The surface at stake here belongs to a DUF3168 domain-containing protein, and the antibody covers it with both of its chains. Most of this patch is the face of helices, where greasy side chains sit among polar and charged ones. Loops at its edge add both acidic and basic residues. What should an antibody place against such a mixed surface?

Here is the target, as a single sequence that may be one domain of a longer protein: MIEIHLNTRLAPLVDGRLYPGVAPEGAAKPYLVYTVVSQPQSFTLSGPDGGGDANVQVTCWSDDHVEALQTAQALLEEATRSGAEGFGCAGAQRVPDDHDAGLYGIGWEFTLTPLE

And here is the starting antibody, heavy chain variable domain (HC) first and light chain variable domain (LC) second: VH: QVQLQESGPGLVKPSETLSLTCTVSGGSKSFSLFFWGWIRQPPGKGLEWIGSISASGSTNYNPSLKSRVTISVDTSKNQFSLKMNSMTAADTAVYYCARVFHLIIRGVGRYIIEFVSYWGQGTLVTVSS VL: QSALTQPPSVSGAPGQRVAISCTGSSALIGAGNEVHWYQQLPRTAPKLLIYGNKLRRSGVPDRFSGSQSGTSASLVITGLQPEDEADYFCQSFDNSLNALVFGTGTKVTVL

Here is the predicted structure of the unmutated complex.
Amino acid sequence: MIEIHLNTRLAPLVDGRLYPGVAPEGAAKPYLVYTVVSQPQSFTLSGPDGGGDANVQVTCWSDDHVEALQTAQALLEEATRSGAEGFGCAGAQRVPDDHDAGLYGIGWEFTLTPLE
Amino acid sequence: QVQLQESGPGLVKPSETLSLTCTVSGGSKSFSLFFWGWIRQPPGKGLEWIGSISASGSTNYNPSLKSRVTISVDTSKNQFSLKMNSMTAADTAVYYCARVFHLIIRGVGRYIIEFVSYWGQGTLVTVSS
Amino acid sequence: QSALTQPPSVSGAPGQRVAISCTGSSALIGAGNEVHWYQQLPRTAPKLLIYGNKLRRSGVPDRFSGSQSGTSASLVITGLQPEDEADYFCQSFDNSLNALVFGTGTKVTVL
């Protein structure tokens, strides 16, 4: 499950504040929210390979724009780090920045390749 | 909110080593996400960057001070430190610790954007016999 | 080597507009470098006002604005208030020296 590897790799960046879909009310900042946007099935001549790439959006939220920017950079560096466990990163693109309820959201859509 | 507090002696004799520590507090913000730095200001004068360190221990020093400056980090204590050897009267200044924003932009070449997002209150260090 | 030059002082009456220039070499301003601005109230630590040439830090009034053109940057204060009396520093990063460089500083006096 890609979610297990996201937690192992990304939660340490924010002291465990990695949340699927939506953060709890009153969550400490900064925090990360992820959504698995899609996981298309890859096929070979012998059939589906059983674990295609996942498209995952991860957004850093903070009440300080500078902090959100810095955390989003750390996120990109960790998600794309060579030789890391659990998944590799085949691509990353910046998603539109968001500002909602006094919080700045800065994020990436990653194309992640499961390893194993 | 993040808070930075300098600690160390306010008086240093000429030729001795200055040793300062910065303690970072203020909620659950991750120490390892950020860069940390030291800046000084002689009384009535401008600001001089001394150096910066990442949480992993990578350092970058002002070339004019590099030969006598060491910055270190202790992530288990949320602390980083400054040592400056061979102090003279010209080193009398307010010393600030700082949280530093650091971004590498890649394109034709590398560009680094770096600025100070939070400052400590500062501690006056006087170099005198 | 690297220098960011500011006027030593500027002054204005309450409600007026003042502008602070910051000039440097192309290694400091205009070649992908961004200019940042700090306010230092008397006997206090500096604080970040403007980053990335023109972005205001949270809590900074909109009467403060920053801009950059060529090898020059500018901080403008409109509607000058007595509490704006402070020293102001620009700052950039010199990528050839791998160093943070502060400007010479400008004292703003409110008449």
């Amino acid at each position: 499950m890609i979610e297990i590897h996201l937690n192992t790799r990304l939660a340490p960046l924010v002291d465990g504040r990695l949340y699927p879909g939506v953060a709890p009310e009153g969550a400490a900042k900064p925090y990360l929210v992820y959504t698995v946007v899609s996981q298309p099935q890859s096929f070979t001549l012998s059939g589906p390979d059983g674990g295609g790439d996942a498209n995952v959006q991860v957004t850093c939220w903070s009440d300080d724009h500078v902090e959100a920017l810095q955390t989003a950079q750390a996120l990109l560096e960790e998600a794309t780090r060579s030789g890391a466990e659990g998944f590799g990163c085949a691509g990353a693109q910046r998603v539109p920045d968001d500002h909602d309820a006094g919080l700045y959201g800065i994020g990436w859509e990653f194309t992640l390749t499961p390893l194993e | 909110q993040v808070q930075l507090q300098e600690s160390g002696p306010g008086l240093v004799k000429p030729s001795e080593t200055l040793s300062l520590t910065c303690t970072v507090s203020g909620g659950s913000k991750s120490f390892s996400l950020f860069f940390w730095g030291w800046i000084r200001q002689p009384p009535g004068k401008g600001l001089e960057w001394i150096g910066s360190i990442s949480a992993s221990g990578s350092t970058n020093y002002n070339p004019s001070l590099k030969s006598r400056v060491t910055i270190s980090v202790d992530t288990s204590k949320n602390q980083f430190s400054l040592k400056m050897n061979s102090m003279t009267a010209a080193d009398t200044a307010v010393y600030y610790c700082a949280r530093v924003f650091h971004l590498i932009i890649r394109g034709v070449g590398r560009y680094i954007i770096e600025f100070v997002s939070y400052w400590g209150q500062g501690t006056l260090v006087t170099v005198s016999s | 080597q690297s220098a960011l030059t500011q006027p030593p002082s500027v002054s204005g009456a309450p409600g007026q507009r003042v502008a602070i220039s910051c000039t440097g070499s192309s290694a400091l301003i205009g070649a992908g470098n961004e200019v940042h601005w700090y306010q230092q109230l008397p006997r206090t630590a500096p604080k970040l006002l403007i980053y990335g040439n023109k972005l205001r830090r949270s809590g900074v009034p909109d009467r403060f604005s920053g801009s950059q053109s060529g090898t020059s940057a500018s901080l403008v204060i409109t509607g000058l208030q007595p509490e704006d009396e402070a020293d102001y520093f620009c700052q950039s990063f010199d990528n050839s020296l791998n160093a943070l460089v502060f400007g010479t500083g400008t004292k703003v006096t409110v008449l």

Residues are counted sequentially along each chain, not by an antibody numbering scheme. Both the structures and the outcomes are computed: no experiment has checked any of these effects, and all of them are a model's predictions.

In the starting model, the first HC loop sets Leu33 against target Leu13 and Thr71, and Phe34 against target Glu67 and Gln70. The third HC loop brings Phe101 to target Val66, Leu69 and Gln70, Leu103 to target Gln73, and Arg99 to the acids Asp64 and Glu67. From LC, Tyr51 meets target His65 and Val66, while Arg57 pairs with target Asp64.

What happens with isoleucine in place of HC Leu33, isoleucine in place of HC Ser58 in the second loop, and lysine in place of LC Leu55 in the second loop? This mutant is predicted to bind better, and it becomes the current lead. Ile33 keeps the old contacts with target Leu13 and Thr71 and adds Ala74. Residue 58 touches nothing steadily before or after, and LC residue 55 gives up only a light touch on target His65. HC Arg99 loses its salt bridge with target Asp64, but the backbones of HC Lys29 and Ser30 now hydrogen-bond to target Asp15, and HC Tyr118 hydrogen-bonds to Asp64. The added greasy contact at position 33 may help, though three mutations arrive together and none can claim the gain.

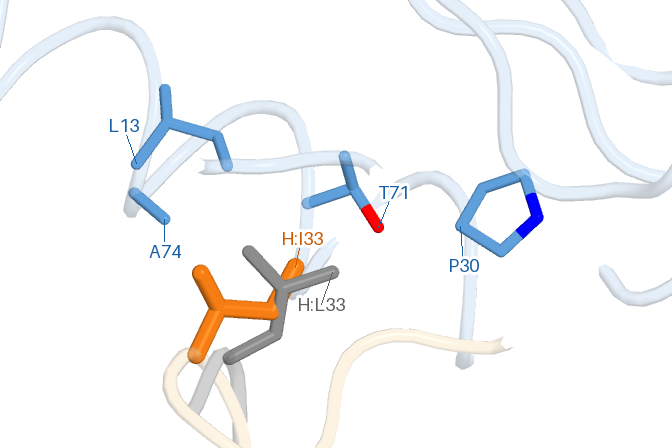
HC Leu33 to isoleucine, with the old side chain in gray, the new one in orange and target residues Leu13, Pro30, Thr71 and Ala74 in blue. Each close-up shows one of several predicted models, with close polar atoms joined by dashes; the text counts only contacts that most of the models share.

Now take three polar replacements: asparagine in place of HC Ser30, asparagine in place of HC Phe101, and aspartate in place of HC Leu103. What do they do together? The mutant is predicted to bind far worse, so the current lead stays. In that lead, Ser30 hydrogen-bonds to the backbone of target Leu13 and, through its own backbone, to Asp15. Phe101 lies against target Val66, Leu69 and Gln70, and Leu103 against Gln73. The model cannot place the mutant reliably, so its new contacts are unknown. Swapping greasy Leu103 for a charged residue plausibly costs packing, but the three effects cannot be separated.

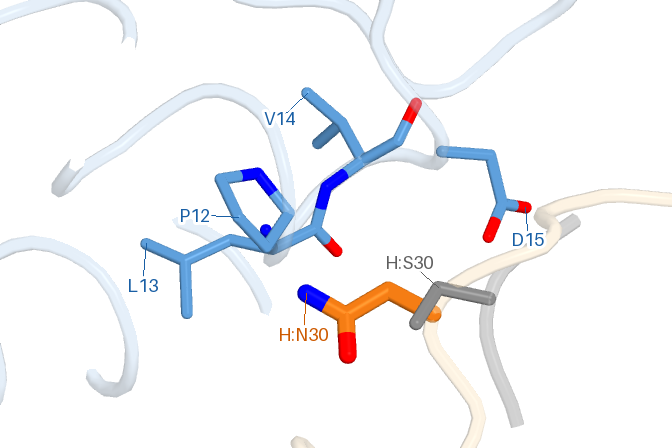
HC Ser30 to asparagine, laid onto the earlier design's pose, with target residues Pro12, Leu13, Val14 and Asp15.

Suppose the third HC loop changes at three places: valine in place of Phe101, proline in place of Leu103, and asparagine in place of Tyr118. Is that an improvement? The mutant is expected to be a far weaker binder, and the current lead is kept. Val101 still meets target Val66 and Gln70 but no longer Leu69. Pro103 makes only slight contact with Gln70 and Gln73, and Asn118 loses the hydrogen bond that Tyr118 makes to target Asp64. The whole pose moves. New backbone hydrogen bonds from HC Ile33 to Gln70 and from HC Ile104 to Gln73 do not rescue it, while several first-loop bonds to target Leu13, Asp15 and Arg17 disappear. Lost contact at 103 and 118 may both matter; this mutant cannot say which matters more.

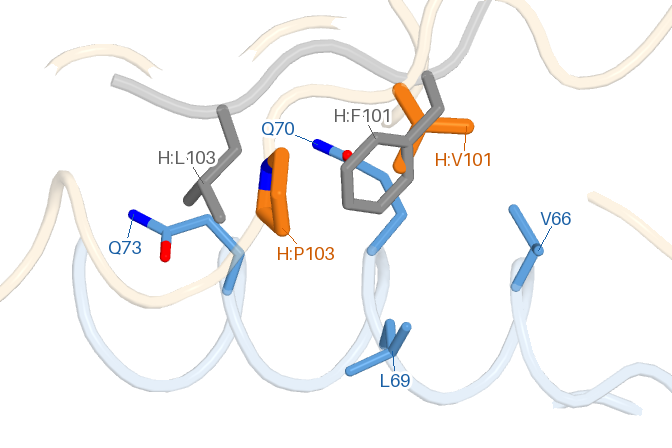
HC Phe101 to valine and HC Leu103 to proline, with target residues Val66, Leu69, Gln70 and Gln73.

What if one mutation falls in each chain, threonine in place of HC Ile33 and proline in place of LC Arg57? The pair is predicted to diminish binding greatly, and the current lead does not change. Ile33 packs against target Leu13, Thr71 and Ala74; Thr33 keeps only Ala74. LC Arg57 forms a salt bridge with target Asp64, and Pro57 has no steady contact at all. HC Arg99 picks up a salt bridge with that same Asp64, yet the prediction stays poor. Proline carries no charge to answer an acid, which probably contributes, but the threonine may be equally to blame.

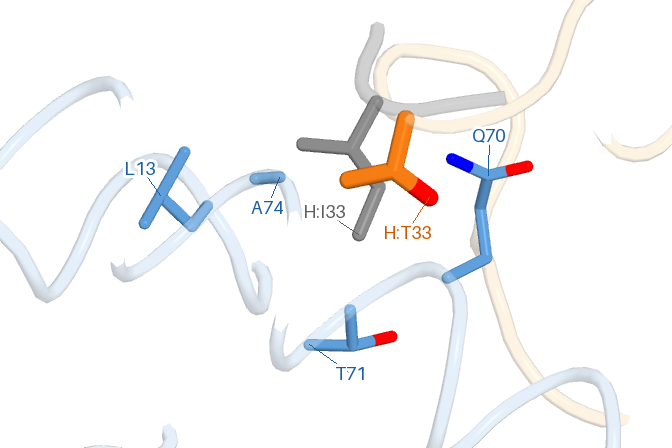
HC Ile33 to threonine, with target residues Leu13, Gln70, Thr71 and Ala74.

How does the interface respond to proline in place of HC Phe34 together with histidine in place of LC Tyr51, a framework residue? This mutant is predicted to bind much more weakly, and the current lead holds its place. Phe34 covers target Glu67 and Gln70, while Tyr51 packs on His65 and Val66 and also hydrogen-bonds to His65. No trustworthy placement emerges for either new residue. Both replacements are smaller than the aromatic side chains they displace, so lost contact area is a reasonable suspicion, with the blame still shared.

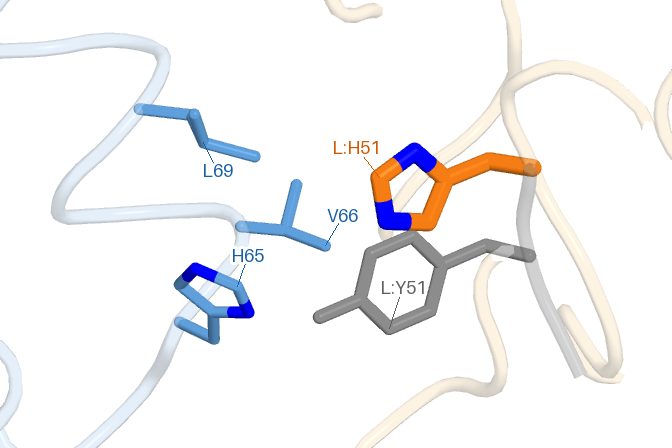
LC Tyr51 to histidine, with target residues His65, Val66 and Leu69.

Next door in the first HC loop sits Phe35. Can leucine in place of Phe35, by itself, do the same job? This mutant is predicted to bind far worse, and the current lead remains. Phe35 rests on target Gln70; Leu35 has no lasting contact there. HC Ile33 gains a backbone hydrogen bond to Gln70, evidently not enough to compensate. Leucine is greasy too, so the likely shortfall is the size and flat ring of phenylalanine.

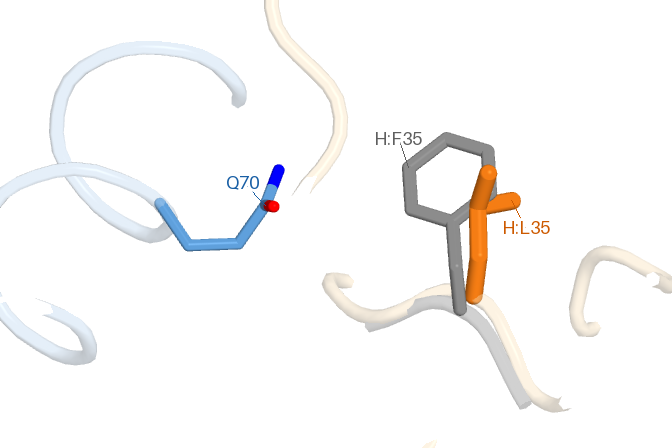
HC Phe35 to leucine, with target residue Gln70.

And what does Phe34 contribute on its own? Put alanine in place of HC Phe34, with nothing else altered, and the mutant is expected to be a much weaker binder. The current lead stands. The contacts at risk are those with target Glu67 and Gln70, and the model offers no dependable pose for Ala34. Since this is a single mutation, the predicted loss belongs to it, probably because alanine is too small to fill the space of a large aromatic ring.

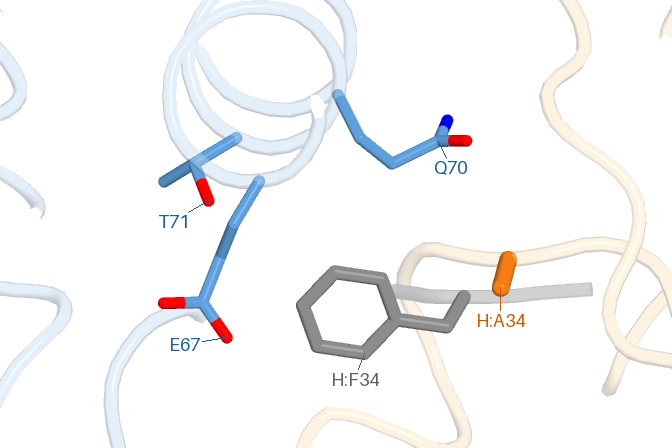
HC Phe34 to alanine, with target residues Glu67, Gln70 and Thr71.

Consider the start of that loop: valine in place of HC Ser28 and asparagine in place of HC Lys29. Does the pair help? It is predicted to bind far worse, and the current lead is retained. Ser28 hydrogen-bonds to target Arg17; Val28 instead packs on target Arg17, Ala28, Lys29 and Pro30. HC Lys29 has a backbone hydrogen bond to target Asp15, and Asn29 holds nothing steadily. Contacts from HC Ser30 to Asp15, HC Phe34 to Glu67 and HC Tyr118 to Asp64 go as well. Valine touches more of the target but cannot replace serine's side-chain hydrogen bond, a possible part of the loss.

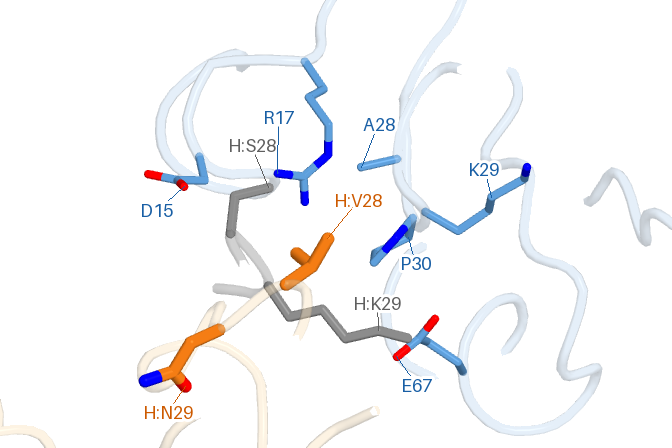
HC Ser28 to valine and HC Lys29 to asparagine, with target residues Asp15, Arg17, Ala28, Lys29, Pro30 and Glu67.

Since Phe35 lies against a glutamine, might a polar partner suit it? With glutamine in place of HC Phe35, the mutant is predicted to bind much more weakly, leaving the current lead as it is. Phe35's packing on target Gln70 vanishes, and Gln35 finds no steady contact. Glutamine is flexible and has no aromatic ring, so it probably fails to supply the same broad contact.

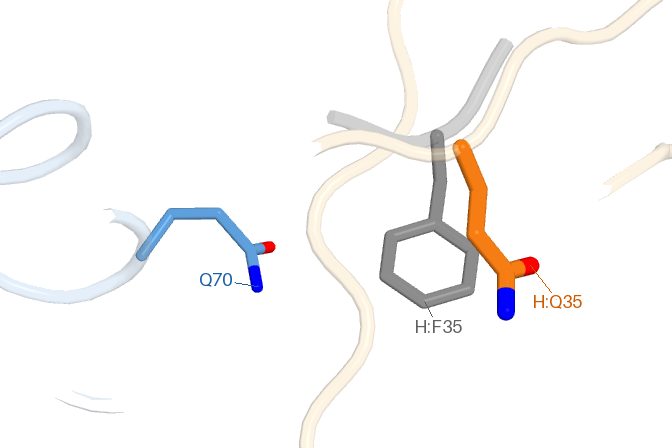
HC Phe35 to glutamine, with target residue Gln70.

What about valine in place of HC Ile33, tyrosine in place of HC Phe101, and proline in place of HC Ser117? Two of these look conservative. Even so, binding is predicted to fall sharply, and the current lead goes forward unchanged. Ile33 contacts target Leu13, Thr71 and Ala74; Phe101 contacts Val66, Leu69 and Gln70; Ser117 only grazes Val66. None of the three new residues gets a reliable position, so the contacts do not explain the result or single out a culprit.

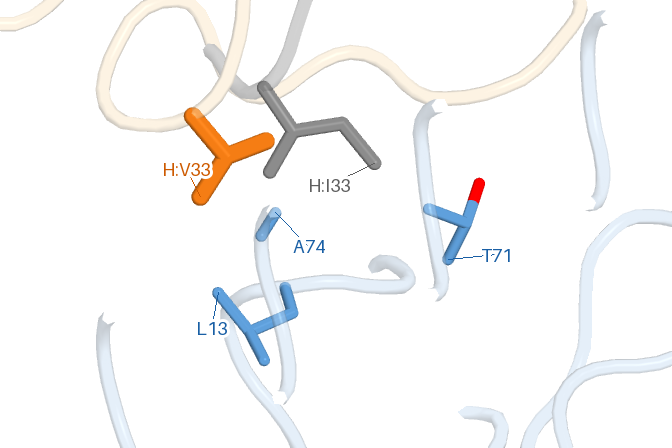
HC Ile33 to valine, with target residues Leu13, Thr71 and Ala74.

Can asparagine in place of HC Lys29 be judged alone? Yes: this mutant is predicted to bind worse, and the current lead persists. The Lys29 backbone hydrogen bond to target Asp15 gives way to a faint touch. HC Ser30 loses its bonds to target Leu13 and Asp15, though HC Ser28 gains one to the backbone of target Lys29. Asparagine lacks lysine's positive charge, which plausibly suits a site beside an acid. The predicted loss is smaller than when valine at 28 accompanies it, a hint that the valine does harm too.

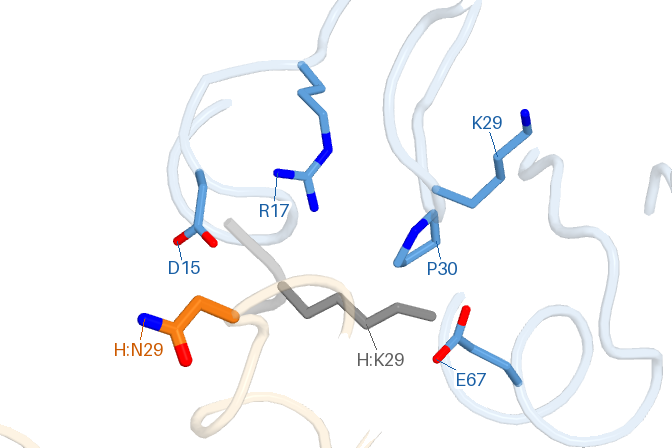
HC Lys29 to asparagine, with target residues Asp15, Arg17, Lys29, Pro30 and Glu67.

Now try threonine in place of HC Ser30 with valine in place of HC Phe101. What is the verdict? The mutant is predicted to bind better and becomes the current lead. Thr30 trades Ser30's hydrogen bonds to target Leu13 and Asp15 for packing on Pro30. Val101 only brushes Val66 and Gln70, where Phe101 packs firmly on both and on Leu69. Elsewhere, HC Ile33 gains packing and a backbone hydrogen bond at Gln70, and HC Leu103 reaches Leu69. Against that, HC Ser28 loses Arg17, HC Lys29 loses its backbone bond to Asp15, and HC Arg99 loses its salt bridge with Glu67. The contacts pull both ways and do not clearly explain the gain.

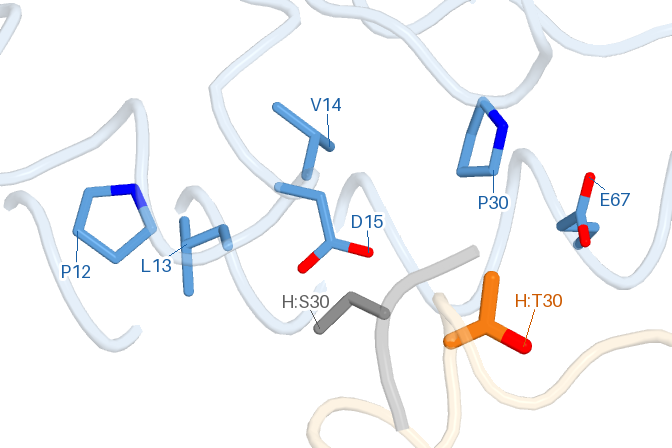
HC Ser30 to threonine, with target residues Pro12, Leu13, Val14, Asp15, Pro30 and Glu67.

With an acid nearby, what does lysine in place of HC Thr30 do, alongside glutamine in place of HC Val100? The mutant is predicted to bind far worse, so the current lead stays put. Lys30 keeps the packing on target Pro30 and adds both packing and a salt bridge with Glu67. Residue 100 touches Gln70 lightly before and after. By contacts alone this should look attractive; nothing in them accounts for the predicted loss.

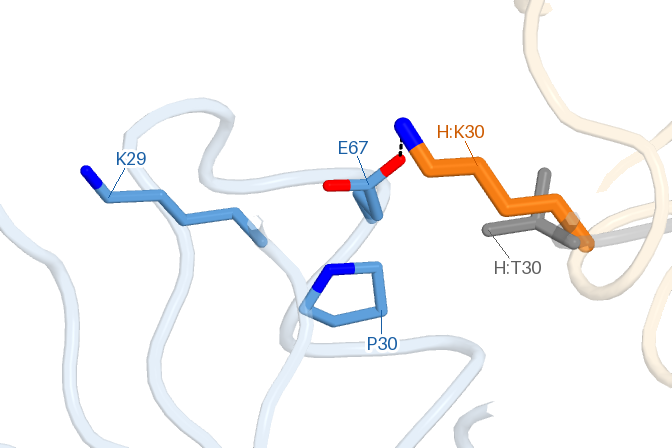
HC Thr30 to lysine, with target residues Lys29, Pro30 and Glu67.

Position 101 now holds a valine with little to grip. What does asparagine in place of HC Val101 do? It is predicted to boost binding, and the mutant becomes the current lead. Val101's faint contact with target Val66 and Gln70 is exchanged for a hydrogen bond from the Asn101 side chain to the backbone of Val66, and HC Leu103 now packs on Gln70. As the only mutation, it earns the credit, probably because its polar side chain can make a hydrogen bond that valine's cannot.

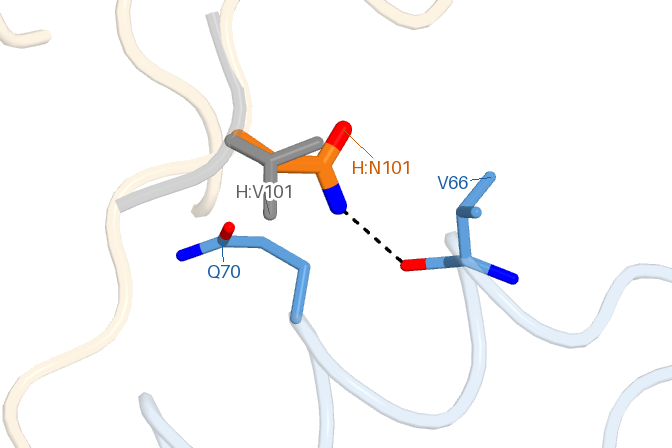
HC Val101 to asparagine, with target residues Val66 and Gln70.

Finally, what follows from serine in place of HC Ala55, valine in place of HC Asn101, and arginine in place of LC Asn98? This mutant is predicted to bind worse, and the current lead is not replaced. Val101 loses the hydrogen bond to the backbone of target Val66 and returns to a glancing touch. Residues HC 55 and LC 98 have no steady contact either way. Some first-loop contacts also go: HC Ser28 with target Lys29, HC Lys29 with Asp15, and HC Phe34 with Glu67. Losing the asparagine's hydrogen bond fits the result, though the other two mutations may add to it.

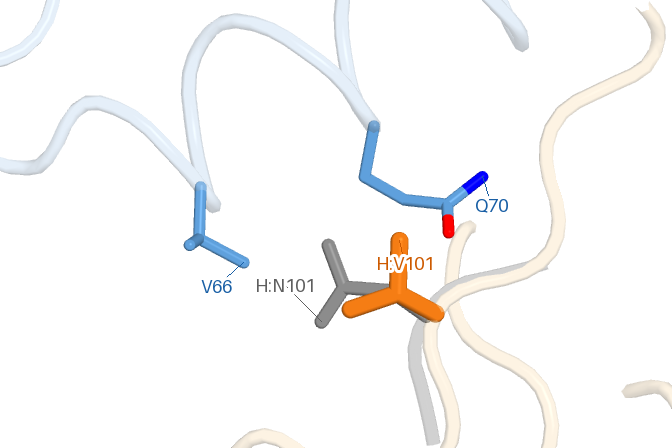
HC Asn101 to valine, with target residues Val66 and Gln70.

The best design overall is therefore the mutant with Asn101, and it is predicted to bind far better than the starting antibody: VH: QVQLQESGPGLVKPSETLSLTCTVSGGSKTFSIFFWGWIRQPPGKGLEWIGSISASGITNYNPSLKSRVTISVDTSKNQFSLKMNSMTAADTAVYYCARVNHLIIRGVGRYIIEFVSYWGQGTLVTVSS VL: QSALTQPPSVSGAPGQRVAISCTGSSALIGAGNEVHWYQQLPRTAPKLLIYGNKKRRSGVPDRFSGSQSGTSASLVITGLQPEDEADYFCQSFDNSLNALVFGTGTKVTVL

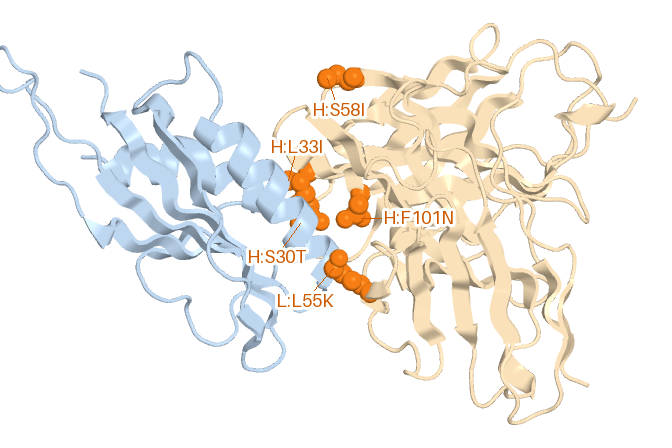
The whole final complex, with the target in pale blue, the binder in pale orange and the side chains that differ from the start as orange spheres.

So what does this target want from a binder? The predictions favor large aromatic rings at HC Phe34 and Phe35, against target Glu67 and Gln70. Alanine at 34, and leucine or glutamine at 35, are each costly alone. Beside them, isoleucine at HC 33 has the best record, against Thr71 and Ala74, though it is never tested by itself.

At the loop edge, they favor keeping lysine at HC 29 near Asp15, and serine at HC 28 looks worth keeping. Threonine at HC 30 belongs to a better mutant, while lysine there appears in a much worse one despite its salt bridge; both have company, so that lesson is tentative.

In the third HC loop, asparagine at 101 is favored over valine for its hydrogen bond to the backbone of Val66, but its surroundings matter, since asparagine also appears in a failing trio. Leucine at 103 seems best left greasy: aspartate and proline both occur in much weaker mutants, never alone.

From LC, Tyr51 against His65 and Val66, and Arg57 paired with Asp64, look valuable, although their replacements are tested only in pairs. Above all, the predictions advise against shrinking the aromatic residues, and against trusting a new salt bridge merely because it appears in the model.